Biochemist: How does a small helical binder cover a greasy patch while accommodating the charged side chains around its rim? That is the problem at this site on MraZ, a transcriptional regulator from Calditrichota.

The target: MVLQDFAGEFTCQLDNKNRVSIPSGIRKMFLPEAQNTIVFVPGFEMKNVYAYPLNEWQKLTKKLRALNPLDDDAREFVRQFVGVAHYATMDGQGRVMIPDRILSMAGINKEDREMLLIGTLEKFEIWNPKVYEEHRSGKSLTELARLMQQKSSIFDNSE

The starting binder: DDDEEEERREEMLWRIRWAALSAAFYLILMLDDDGDNGGDAASAIIKMAIKMVKAAEAEVEKELQ

Structural biologist: Its first helix lies across target F44, M46, L60, F77 and F81, and its second reaches D71 and D73. All structures and binding effects here are computed, so they may be mistaken. Each mutant is compared with the parent, the best design so far.

Biochemist: What about R17L+W18V+L31Y? Binder R17 grazes target Q80, and the backbone of loop residue L31 hydrogen-bonds to target K63. W18 sits against target P42, F44, M46, F81 and V84, hydrogen-bonding to the P42 and G43 backbone.

Structural biologist: It is far inferior by the score, with no reliable placement. Valine lacks tryptophan's broad ring and NH donor, a plausible cause, though the swaps aren't separated.

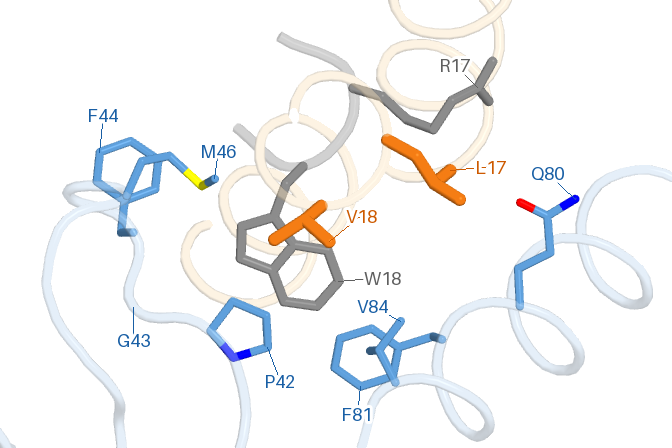
Binder W18V and R17L near target P42, G43, M46, Q80 and F81, with old side chains gray, new ones orange and target residues blue. Dashes in these pictures mark polar contacts in a single prediction; the description keeps to bonds found in a majority of the models.

Biochemist: And R15T+F25L+K47N? R15 touches target M46 and hydrogen-bonds to the E45 backbone, F25 meets target L60, L64 and F81, and K47 brushes target D73.

Structural biologist: The modelled interface deteriorates sharply. No dependable arrangement emerges, so contacts can't tell us which swap matters.

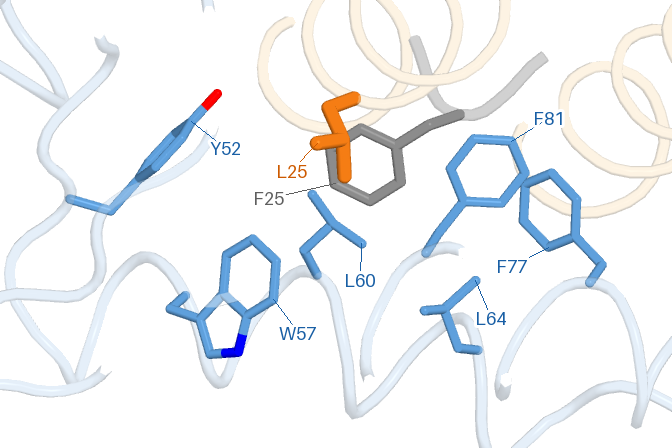
Binder F25L near target L60, L64, F77 and F81.

Biochemist: What of A19M+L64F? A19 hardly reaches target F44, and binder L64, in the second helix, has no regular target contact.

Structural biologist: That pair is predicted to boost binding and becomes the parent. M19 lies against target F44 and E45, probably covering surface that alanine leaves bare. F64 stays off the target but could contribute indirectly.

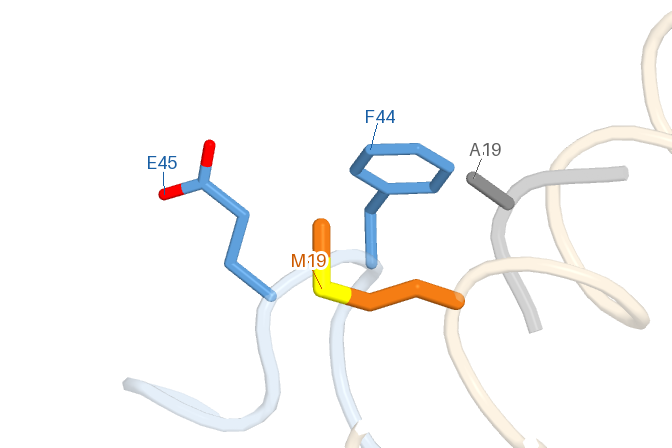
Binder A19M beside target F44 and E45.

Biochemist: Next, S22M+F25S. S22 touches target F44, while F25 rests on target L60, L64 and F81.

Structural biologist: The score is about level, so the parent stays. S25 retains L60 and F81 but loses L64, while M22 reaches target F44, Y50 and F81. The longer side chain one helical turn away may compensate for the missing ring.

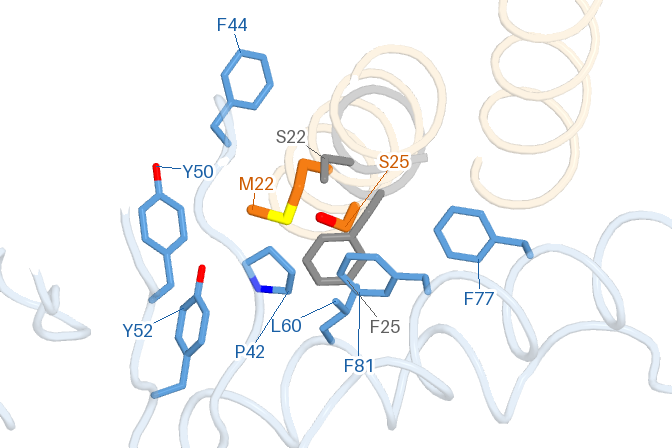
Binder F25S and S22M near target F44, Y50, L60 and F81.

Biochemist: How about R15E+F25W+L27M? R15 meets target E45 and M46, F25 has its hydrophobic patch, and L27 has no steady partner on the target.

Structural biologist: This mutant is inferior by the score and can't be docked with confidence. Glutamate might repel target E45, or tryptophan might crowd the patch, but both are guesses.

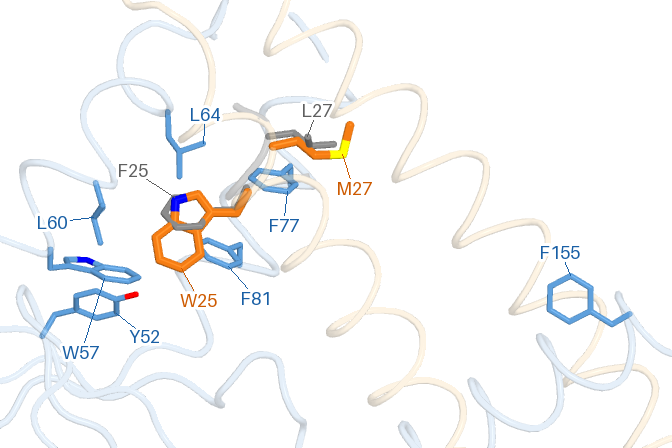
Binder F25W and L27M with target W57, L60, L64, F77 and F81.

Biochemist: And R15Q+A23M+F25L? R15 and F25 have those same partners, and A23 touches target F44.

Structural biologist: Predicted binding diminishes greatly, again without a trustworthy placement. Both F25L mutants also replace R15, so I can't separate leucine's fit from the loss of arginine.

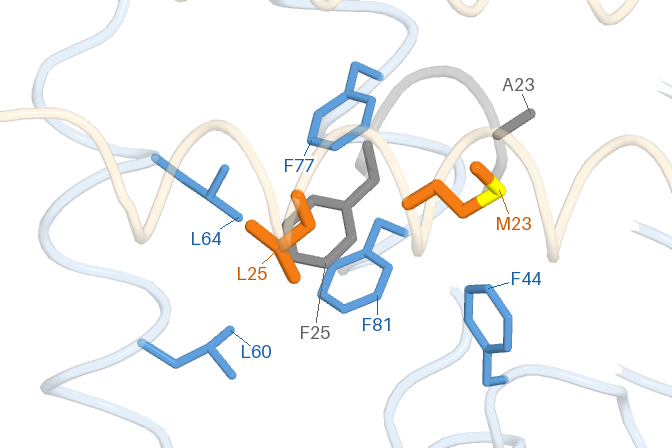
Binder F25L and A23M near target F44, L60, L64 and F81.

Biochemist: In the second helix, what does G39Q+S43L+I50L do? G39 makes no lasting target contact, S43 hydrogen-bonds to target D71, and I50 touches target D73.

Structural biologist: The modelled interface improves, and all three carry forward. Q39 reaches target A66, L43 trades the hydrogen bond for packing against target D71 and A74, and L50 adds target E76. Target K63's salt bridge shifts from binder D33 to D34. Broader packing may help, as may replacing glycine in a helix.

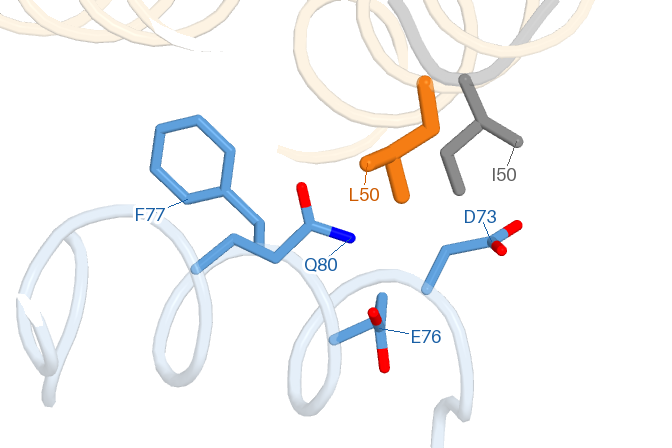
Binder I50L beside target D73, E76, F77 and Q80.

Biochemist: Take R17L+W18Y+L31W. Here R17 hydrogen-bonds to target Q80, L31's backbone bonds to target K63, and W18 occupies its pocket, which includes target V41.

Structural biologist: By the score it is much inferior. Y18 keeps the bond to target P42 but loses the one to G43, along with V41 and V84. L17 gives up the Q80 bond, while W31 preserves the backbone bond. I suspect tyrosine fills the pocket poorly, though R17L may also cost something.

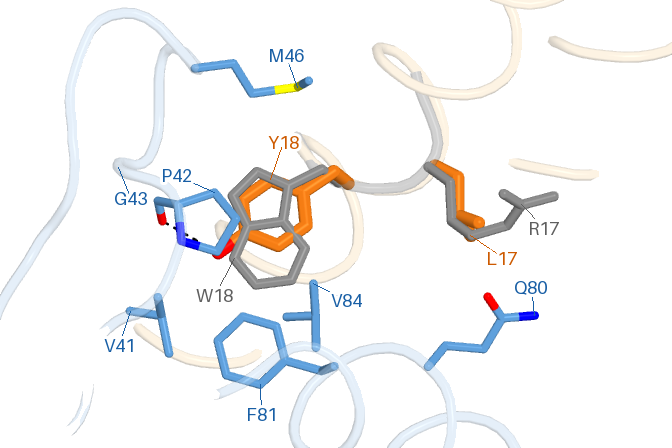
Binder W18Y and R17L near target V41, P42, G43, Q80 and V84.

Biochemist: What happens with Y26D+L27T? Y26 leans on target F44, and L27 has no consistent target contact.

Structural biologist: Predicted binding is essentially unchanged, and we keep the parent. Neither new residue engages the target steadily, suggesting that Y26's contact is dispensable.

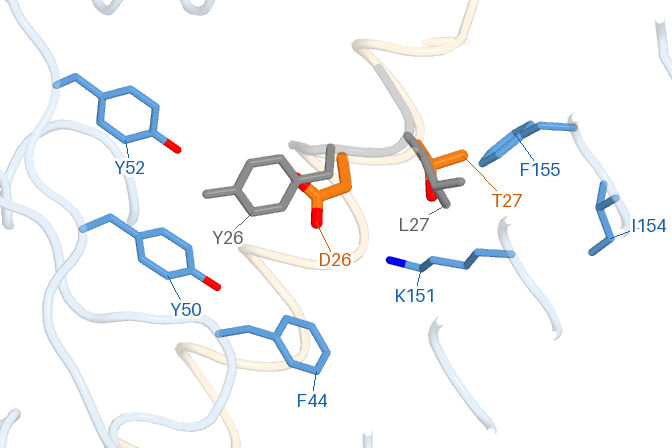
Binder Y26D and L27T near target F44, Y50 and Y52.

Biochemist: Consider A23K+K47L+L50E. A23 touches target F44, K47 now forms salt bridges with target D71 and D73, and L50 rests against target D73 and E76.

Structural biologist: The modelled interface deteriorates. K23 loses F44, L47 can't form salt bridges, and E50 puts negative charge close to D73. Removing a cation and adding an anion probably both suit this acidic edge badly.

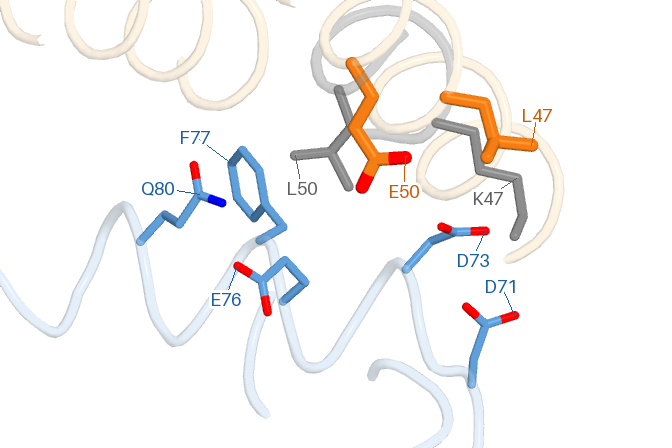
Binder L50E and K47L near target D71, D73 and E76.

Biochemist: And D36E+K47R+E59A? K47 pairs with those target aspartates, while binder D36 and E59 have no stable target contacts.

Structural biologist: It is superior by the score, giving a new parent. R47 keeps both salt bridges, and E36 and A59 remain off the target. Arginine's broad guanidinium may span the carboxylates better, but its partners match lysine's, so the contacts don't explain the gain.

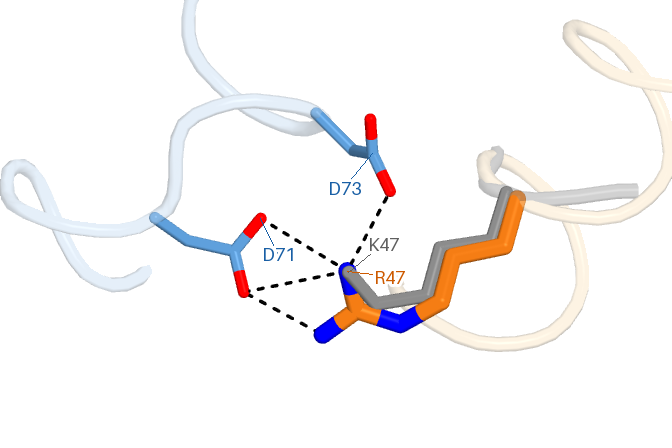
Binder K47R beside target D71 and D73.

Biochemist: What about Y26R+A42L? Y26 touches target F44 and now hydrogen-bonds to target Y52, while A42 skims target L67.

Structural biologist: The modelled interface is about as good, so the parent stands. R26 retains F44 without the Y52 bond, and L42 meets target K63 and L67. Binder W14, R15 and M19 each lose a contact, perhaps offsetting the gains.

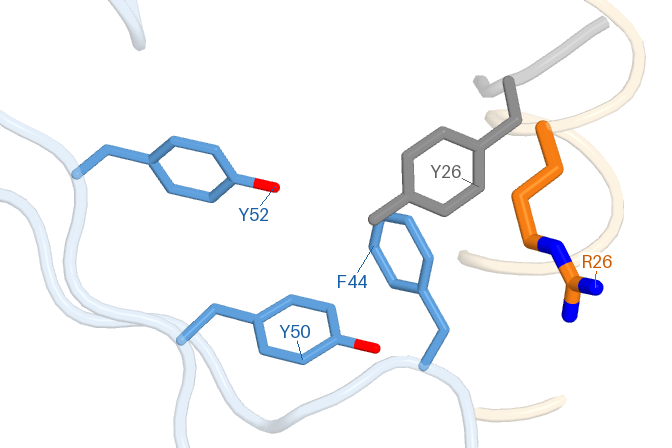
Binder Y26R near target F44, Y50 and Y52.

Biochemist: Then F25M+L31I+M48K? F25 contacts target L60, T61, L64 and F81, L31 touches and backbone-bonds to target K63, and M48 lacks a steady target partner.

Structural biologist: There's little difference by the score, and nothing carries forward. M25 exchanges T61 for target F77, I31 preserves the K63 contacts, and K48 stays clear. Flexible methionine seems a workable substitute for the ring.

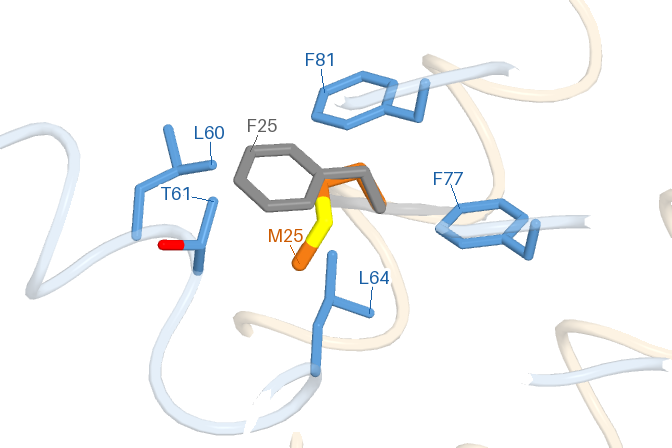
Binder F25M among target L60, T61, L64, F77 and F81.

Biochemist: How does W18L+A24V+I28Q fare? W18 is in its pocket, A24 touches target F77, and I28 lies against target K63.

Structural biologist: It is predicted to diminish binding severely, with no convincing placement. Leucine can't supply tryptophan's side-chain hydrogen bonding, although valine crowding F77 or the polar glutamine could contribute.

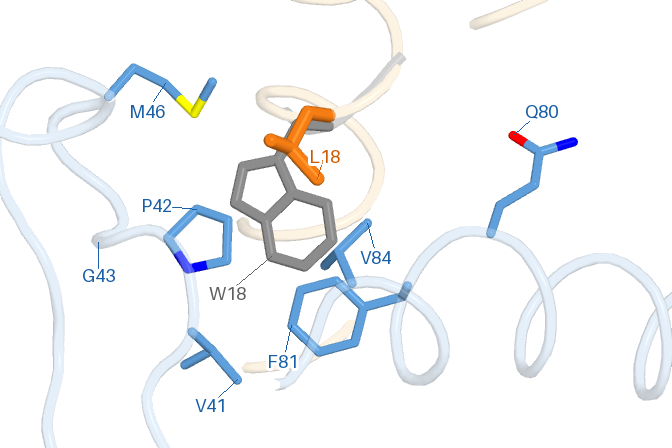
Binder W18L near target P42, G43, M46, F81 and V84.

Biochemist: And W18V+S22M+I28Q? W18 and I28 start as before, and S22 touches target F44.

Structural biologist: The modelled interface deteriorates badly. V18 still touches target P42, M46 and V84 but loses F81 and both hydrogen bonds. M22 moves to target V41 and F81, and Q28 stays on K63. S22M is tolerated alongside F25S, and every mutant lacking W18 fares far worse, so I mainly suspect W18V, though it is never isolated.

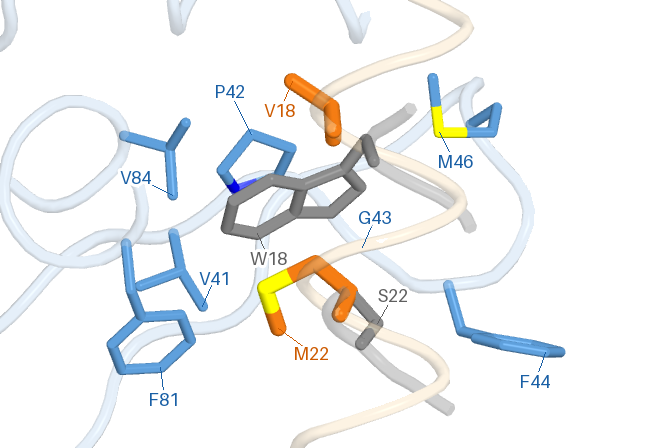
Binder W18V and S22M near target V41, P42, G43, F44 and F81.

Biochemist: What of L31E+L43Y? L31 touches and backbone-bonds to target K63, and L43 nestles against target L67, D71 and A74.

Structural biologist: Predicted binding diminishes. E31 keeps the backbone bond but loses the packing, with no salt bridge in return. Y43 hydrogen-bonds to the backbone of target N68 but leaves A74. The lost nonpolar contacts may outweigh that new bond.

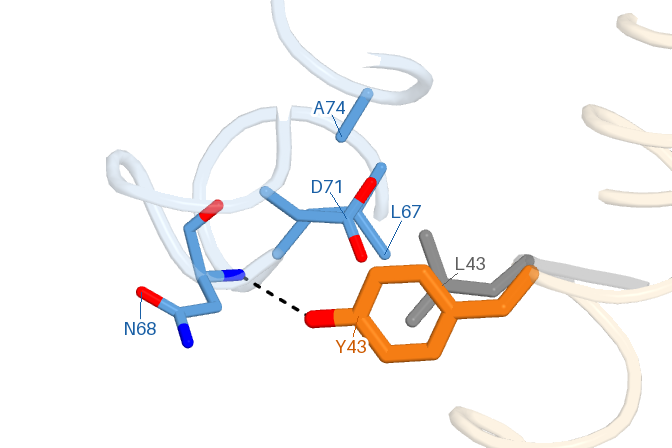
Binder L43Y near target L67, N68, D71 and A74, with the old binder laid onto the new pose.

Biochemist: And I16A+A20I+F25M? Neither I16 nor A20 touches the target consistently, and F25 meets target L60, T61, L64 and F81.

Structural biologist: This one is superior by the score and becomes the parent. M25 again trades T61 for target F77, while A16 and I20 stay off the target. The other F25M mutant only ties, so the swaps at 16 and 20 may help through the binder's own packing. The contacts don't settle it.

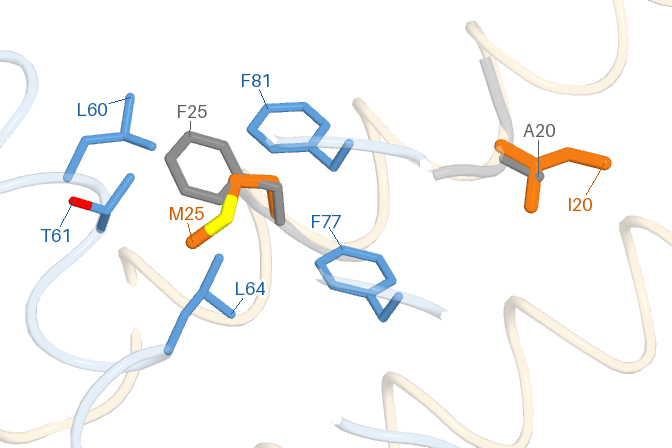
Binder F25M and A20I with target L60, T61, L64, F77 and F81.

Biochemist: Which design is best overall?

Structural biologist: That last mutant, which is far superior to the start by the score and has a confidently predicted interface. It carries I16A+A19M+A20I+F25M+D36E+G39Q+S43L+K47R+I50L+E59A+L64F.

Its sequence: DDDEEEERREEMLWRARWMILSAAMYLILMLDDDGENGQDAALAIIRMALKMVKAAEAAVEKEFQ

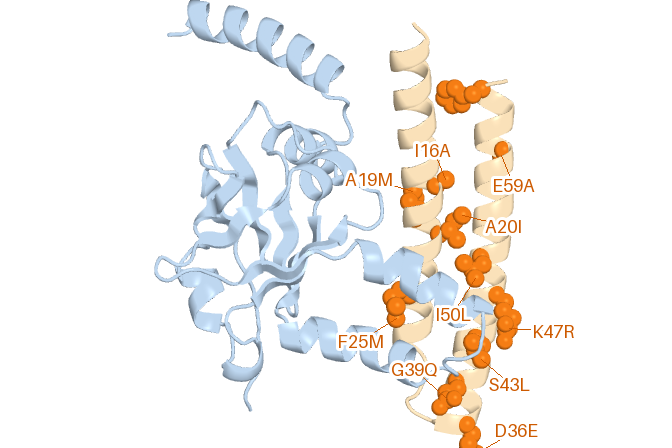
The final complex, with the target pale blue, the binder pale orange and side chains differing from the start as orange spheres.

Biochemist: So what does this target want from a binder?

Structural biologist: The predictions favor a hydrophobic first helix anchored by tryptophan at 18, filling the pocket of target V41, P42, M46, F81 and V84 and hydrogen-bonding to its backbone. They favor methionine at 19 over target F44 and E45, and methionine or phenylalanine at 25 against target L60, L64 and F81. Binder W14, L21, A24, I28 and L29 extend that nonpolar face, while position 31 holds target K63 through its backbone and position 26 is permissive.

On the second helix, they favor leucines at 43 and 50 flanking a positive residue at 47, arginine in the best design, to meet target D71 and D73. They argue against replacing W18, removing the charge at 47 or putting an acid at 50, and less clearly against replacing R15 or putting tyrosine at 43. Every swap comes with others, so each preference remains an inference.